# Mutating a minibinder against an Emiliania huxleyi thioredoxin domain

The target was a thioredoxin domain-containing protein from Emiliania huxleyi.

Target sequence: EAIRGKIVGIYFSAAWCKPCHRFSPVLSKLRAAHEEDFVVVFVSNDRSEAEMKRFSDGKGFLRVPFTSRRRQWLHHRLAVNMVPTLVIVDGSTGEVLTSWGRAAVLRNPEGCVESWK

Starting binder sequence: QPFRLARYYGPISSLRSALRVQERRARALARRLGRYSPRFRRAQREARRKIAVAERRAAEGGFDDDDEDEAFDALQAFASAVFRELRRIESQ

Predicted complex (target, then binder):
Amino acid sequence: EAIRGKIVGIYFSAAWCKPCHRFSPVLSKLRAAHEEDFVVVFVSNDRSEAEMKRFSDGKGFLRVPFTSRRRQWLHHRLAVNMVPTLVIVDGSTGEVLTSWGRAAVLRNPEGCVESWK
Amino acid sequence: QPFRLARYYGPISSLRSALRVQERRARALARRLGRYSPRFRRAQREARRKIAVAERRAAEGGFDDDDEDEAFDALQAFASAVFRELRRIESQ
Repeated sequence: EAIRGKIVGIYFSAAWCKPCHRFSPVLSKLRAAHEEDFVVVFVSNDRSEAEMKRFSDGKGFLRVPFTSRRRQWLHHRLAVNMVPTLVIVDGSTGEVLTSWGRAAVLRNPEGCVESWK
Repeated sequence: QPFRLARYYGPISSLRSALRVQERRARALARRLGRYSPRFRRAQREARRKIAVAERRAAEGGFDDDDEDEAFDALQAFASAVFRELRRIESQ
């Protein structure tokens, strides 16, 4: 399916978050450059579905449905309590490869996806 | 209870506010455990240091994205340490 065999970026973010607006376009560009092996799943912390959709529109992210309890579950499971946070997961095994995906993207934009394989 | 994010809105003062939220959570956990985790203490010191550096550079007019990113990463490390401990206790 859409994430099997790919590197998955679980991206916790929100429209009310100013540093999220700075990082999201960078992540969107990385996703677009690596469509064959990197997928981004957006976990919204917005207060409405409309805000979630506006914030993520056009960026190529998959979205955890706004009404899904999976949003809370992912925050708990991956120990995420700040946005923006990018957790890198092996799409085949579900193993967390790093909880510092944002830092990796910012420091090594051209090599980070290959480094997670 | 639903978790509550430490919201970070962008200006350096928001980093300080987010740090205060995590420090309150860390103190609440320490009271429940009877001790303050060395992992919290180390991460807390680093977050305080990086935010203080960012505040000084902002006051001097030298604040940039690298300063913000370093302070944010240090704060994330502290916040994550606090959340992992809470999760560990709740799973017992």

All structures and binding outcomes described here were computed, not measured.

1. F83Y+R84K, in binder helix 3, left predicted binding essentially unchanged. Tyrosine lay against target H75, H76, A79, V80 and N81 just as phenylalanine had, suggesting that either ring suited this patch. K84 rested on target A79, which arginine had only grazed. The starting design remained the baseline.

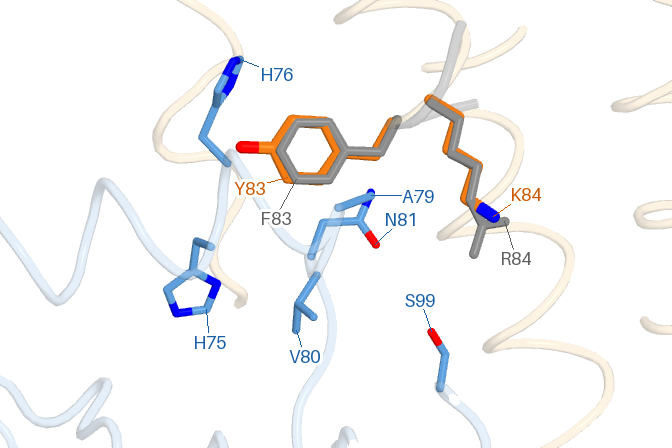
F83Y+R84K near target H75, H76, A79, V80, N81 and S99, with old side chains gray, new ones orange and target residues blue. Dashes in these pictures mark polar contacts in a single prediction; the text goes by what most predictions agree on, which may be fewer bonds.

2. A6T, in the binder's N-terminal loop, improved predicted binding. Alanine had scarcely reached target N81, whereas threonine formed a backbone-to-backbone hydrogen bond with it and packed against target M82. The branched side chain may have favored an extended backbone suited to this pairing. Although binder F72 lost contact with target R102, the mutant became the baseline.

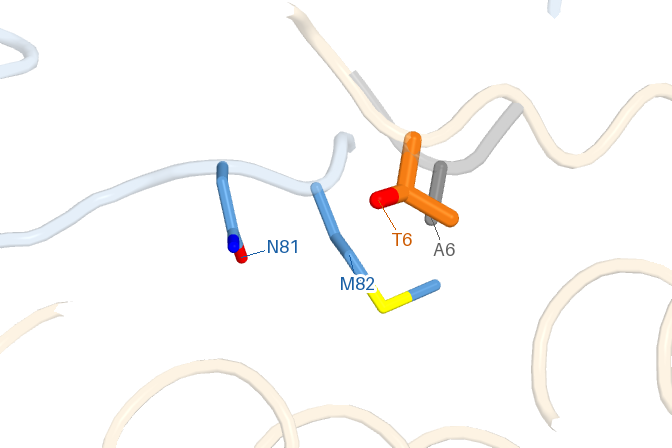
A6T beside target N81 and M82.

3. With F83E+E90A in helix 3, predicted binding was greatly reduced, and the mutant was discarded. No reliable bound structure emerged. Binder E90 had only brushed target H76, so replacing the well-packed F83 ring with a charge was the likelier cause, though the mutations were not separated.

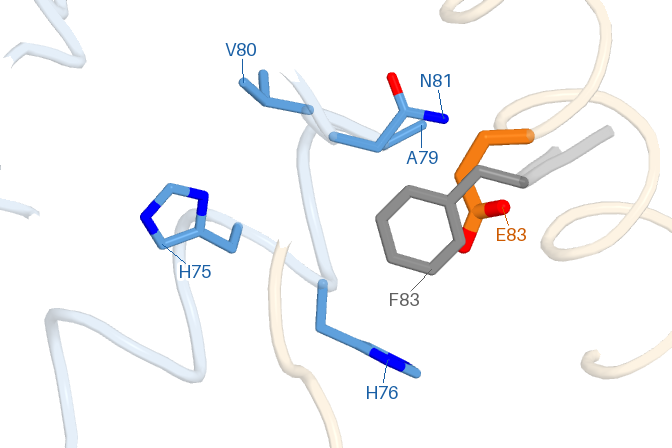
F83E with target H75, H76, A79, V80 and N81.

4. Q76N+S80T, also in helix 3, greatly improved predicted binding and joined A6T in the baseline. Binder Q76 had leaned on target W100. The shorter asparagine instead hydrogen-bonded to target T85, while T80, replacing a serine that made little contact, took up packing against W100. Binder R4, T6 and Q22 also gained hydrogen bonds to target N81. The pair may have seated the whole binder better, but neither mutation could be credited alone.

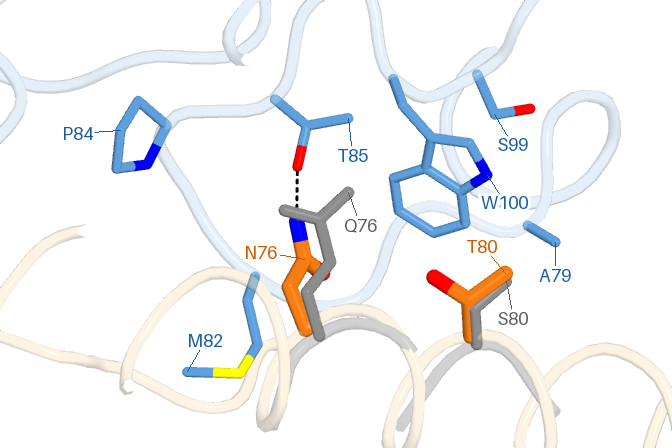
Q76N+S80T among target A79, M82, P84, T85, S99 and W100.

5. After R35Y+A77R, predicted binding was about the same, and the baseline stood. Binder loop position 35 made no lasting target contact with either side chain. In helix 3, the new arginine packed against target W100 more fully than alanine had, but binder Y9 lost its hydrogen bond to target R47.

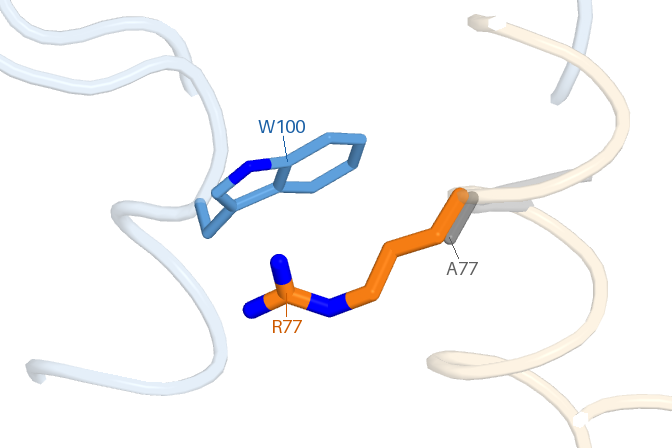
A77R next to target W100.

6. The loop mutation R7L sharply reduced predicted binding and was dropped. Leucine still lay against target W16, and binder N76 gained contact with target M82. However, binder F3 left target N81, and the bond from binder Y9 to target R47 disappeared. The loop may have shifted, since the contacts at position 7 itself did not explain the loss.

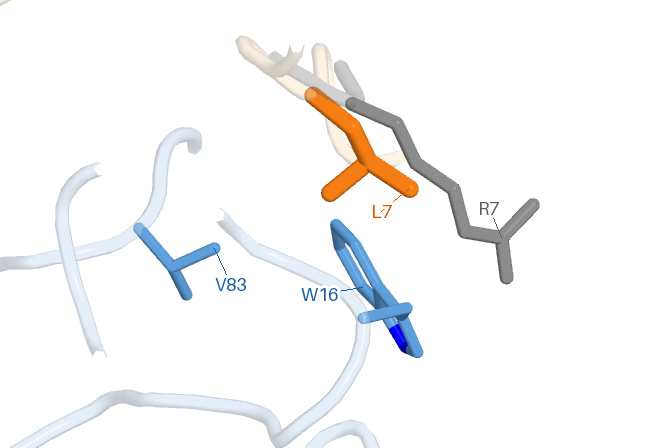
R7L with target W16 and V83.

7. Predicted binding was reduced by F72V+L75M in helix 3, so neither was kept. Binder F72 had covered the hydrophobic target residues M82, V83 and P84, whereas valine only skimmed the surface. Methionine preserved position 75's contact with M82. Losing the large ring probably outweighed the gains elsewhere, which included a salt bridge from binder E68 to target K18.

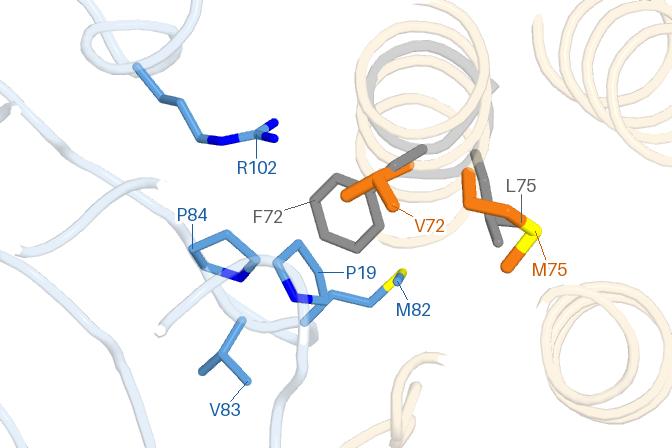
F72V+L75M near target P19, M82, V83, P84 and R102.

8. N76D, in helix 3, greatly reduced predicted binding and was rejected. The mutant could not be placed on the target with confidence. Aspartate resembles asparagine in size but exchanges a hydrogen-bond donor for a negative charge, which may have broken the bond to target T85 or been costly to bury.

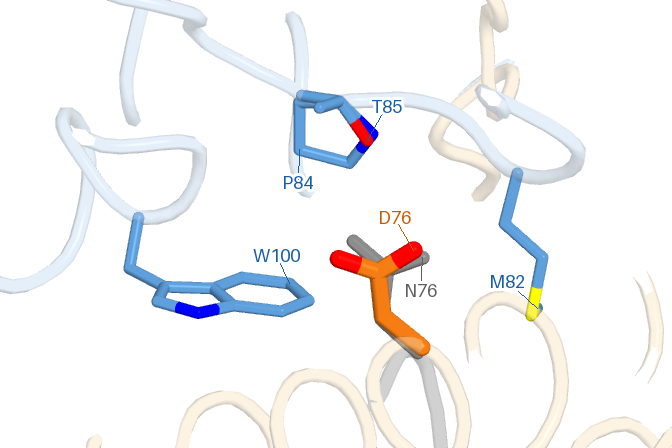
N76D overlaid on the baseline pose, with target M82, P84, T85 and W100.

9. R25K+R87Y reduced predicted binding, leaving the baseline in place. In helix 1, lysine preserved the hydrogen bond to target N81. In helix 3, R87 had hydrogen-bonded to the backbone of target H76 and R77, which tyrosine hardly reached. That loss seemed the likelier cause, even though binder F3 gained contact with H76.

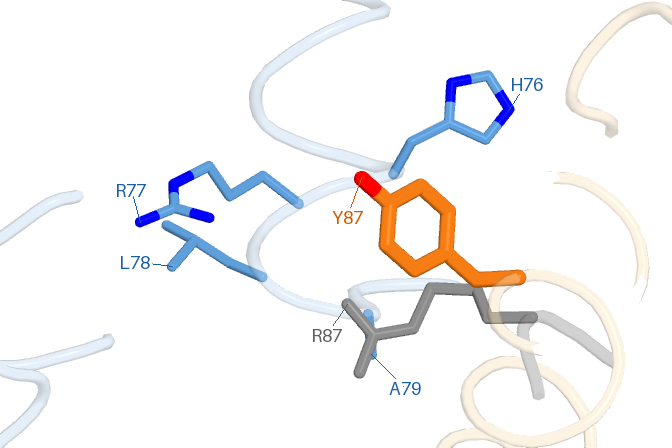
R87Y beside target H76, R77, L78 and A79.

10. For E68D+N76Q in helix 3, predicted binding was much reduced, and the pair was set aside. The shorter D68 lost the salt bridge to target R22, although binder D67 took it over. Glutamine abandoned target T85 for W100 and the S99 backbone, while binder R4 and T6 lost hydrogen bonds to target N81. Either change in length could have shifted the binder.

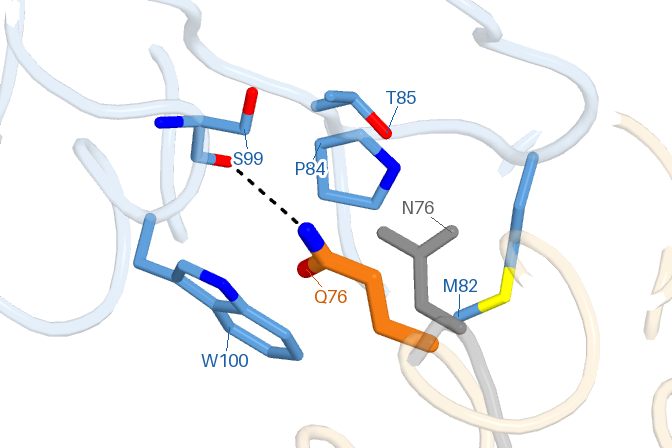
N76Q among target M82, P84, T85, S99 and W100.

11. A79P brought a large reduction in predicted binding and was not retained. The binder's alanine had sat against target M82, but the mutant yielded no dependable complex. Proline lacks the backbone hydrogen needed for helical hydrogen bonding and probably distorted helix 3 within the interface.

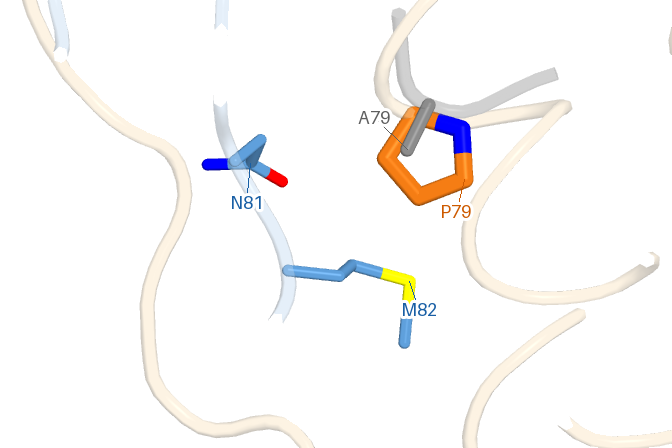
Binder A79P overlaid on the baseline pose, with target N81 and M82.

12. R25L+E90S, in helices 1 and 3, strongly reduced predicted binding and was discarded. Leucine could not replace arginine's hydrogen bond to target N81, and bonds from binder R4 and T6 to N81 vanished too. Because E90 had little contact to lose, the result suggested that a hydrogen-bond donor at position 25 supported this network.

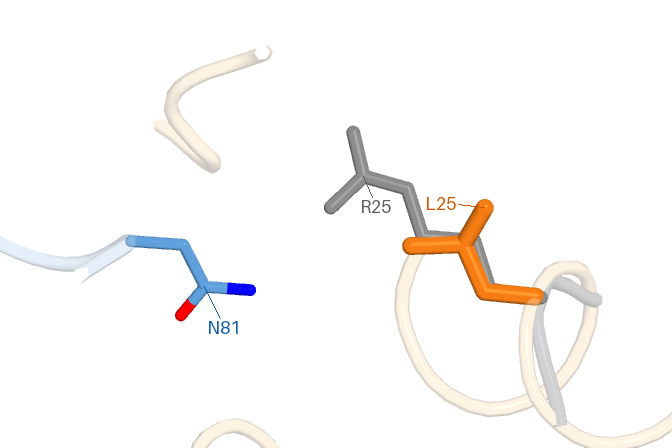
R25L near target N81.

13. Predicted binding was effectively unchanged by R4N+F72Y, and the baseline stayed. Binder loop residue 4 still bonded to target N81 through the backbone, which may explain why its side chain could vary. Y72 retained the ring's packing on target M82, V83 and P84 and added hydrogen bonds to the V83 and P84 backbone, without evident net benefit.

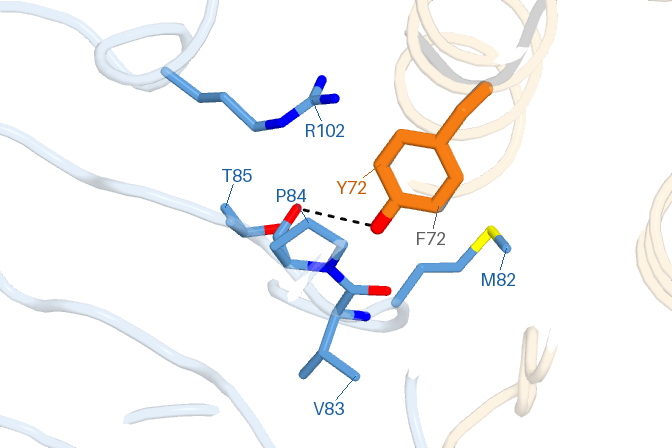
F72Y with target M82, V83, P84, T85 and R102.

14. F3W, near the binder's N-terminus, made no clear difference to predicted binding and was not adopted. Phenylalanine had contacted target H75, V80 and N81, while tryptophan merely grazed N81. The original packing therefore appeared to contribute little.

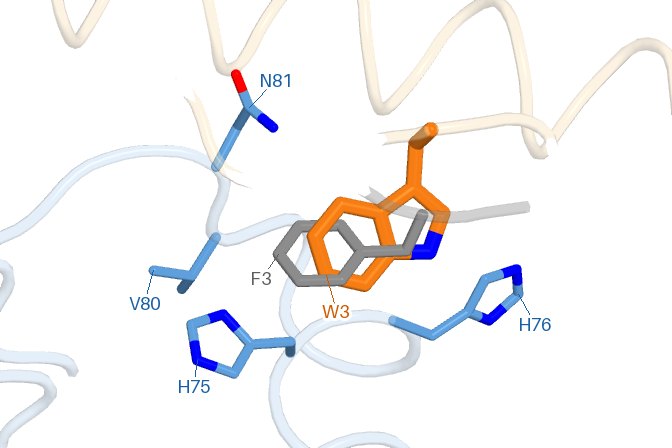
F3W near target H75, H76, V80 and N81.

15. With T6N+E68D, predicted binding was greatly reduced, and both mutations were dropped. Asparagine lost threonine's hold on target N81 and M82, and neighboring binder residues R4 and Y9 also lost hydrogen bonds, suggesting a displaced loop. In helix 3, D68 again ceded target R22 to binder D67, so the loss could not be assigned to T6N alone.

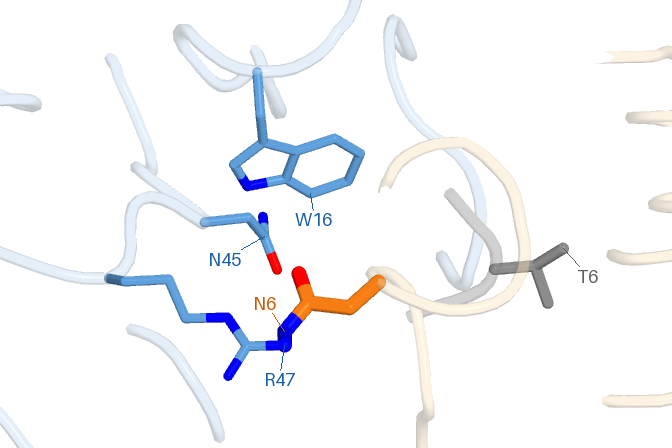
T6N with the baseline binder overlaid on the mutant's pose, near target W16, N45 and R47.

16. E68Y+R87Q, toward opposite ends of helix 3, severely reduced predicted binding and was rejected. No trustworthy bound arrangement was found. Tyrosine removed the charge that had paired with target R22, and glutamine lacked arginine's reach and charge for engaging the backbone of target H76 and R77. Either or both may have mattered.

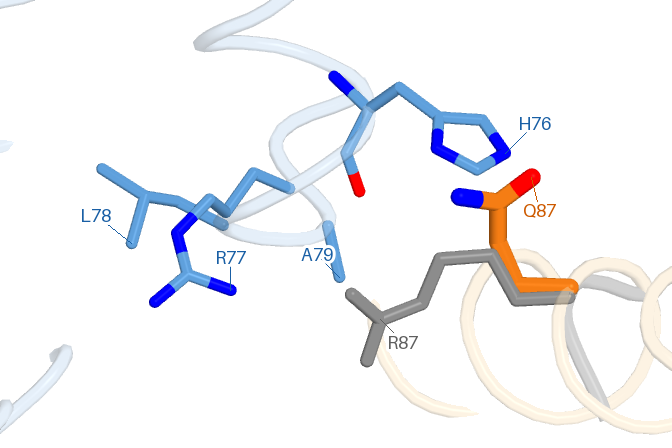
R87Q overlaid on the baseline pose, with target H76, R77, L78 and A79.

17. Q22F+R87K left predicted binding much reduced, so the baseline held. In helix 1, phenylalanine traded a hydrogen bond to target N81 for packing on N81 and M82, and binder F3 and R4 lost their N81 contacts. K87 kept the bonds to the target backbone but no longer packed against H76. Disturbance around N81 was a plausible cause, though lysine may have contributed.

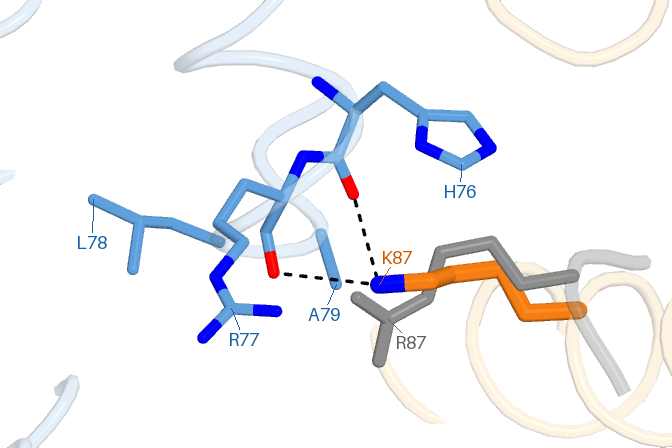
R87K beside target H76, R77, L78 and A79.

18. Predicted binding was improved by P11G+F83Y, which became the baseline. Y83 kept the ring's packing and added a hydrogen bond to target H76. Loop position 11 had no persistent contact before or after, but glycine's flexibility may have helped binder Y8 make its new contact with target M82. F83Y had brought no gain alongside R84K in mutant 1, so its share remained uncertain.

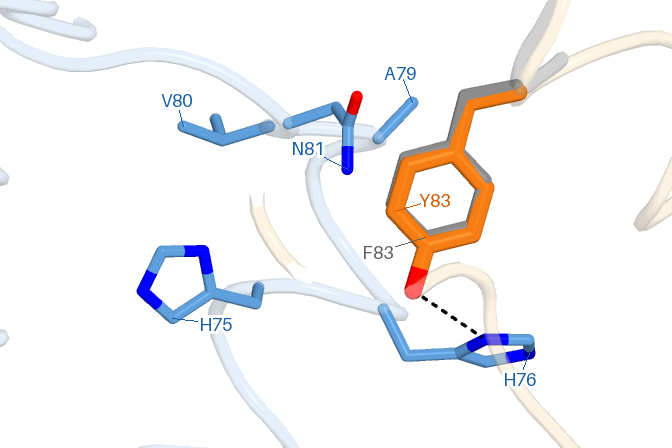
F83Y among target H75, H76, A79, V80 and N81.

The best design carried A6T+P11G+Q76N+S80T+F83Y. Its interface was modelled with confidence, and its predicted binding was greatly improved over the start.

Final binder sequence: QPFRLTRYYGGISSLRSALRVQERRARALARRLGRYSPRFRRAQREARRKIAVAERRAAEGGFDDDDEDEAFDALNAFATAVYRELRRIESQ

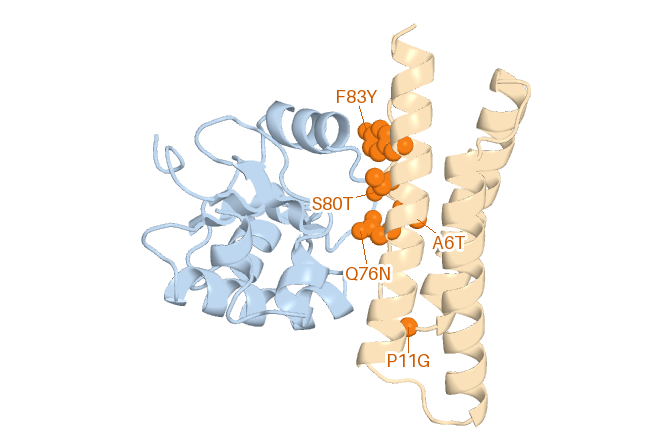
The final complex, with the target pale blue, the binder pale orange and side chains that differ from the start as orange spheres.

Overall, the predictions favored a binder that surrounded target N81 with hydrogen bonds and covered the adjacent hydrophobic stretch from M82 to P84. On the binder, this meant threonine at 6, polar donors at 22 and 25, and an aromatic ring at 72, with L75 and A79 against target M82. They also favored binder N76 and T80 together, facing target T85 and W100, and an aromatic ring at 83 beside target H75 and H76, best as tyrosine accompanied by G11.

At the edges, the predictions supported keeping binder R7 against target W16, binder E68 opposite target R22, and binder R87 at the backbone of target H76 and R77, although E68 and R87 were only changed alongside other residues. They argued against a negative charge at binder position 76 or 83, proline at 79, a small side chain at 72, and hydrophobic replacements at 7, 22 or 25.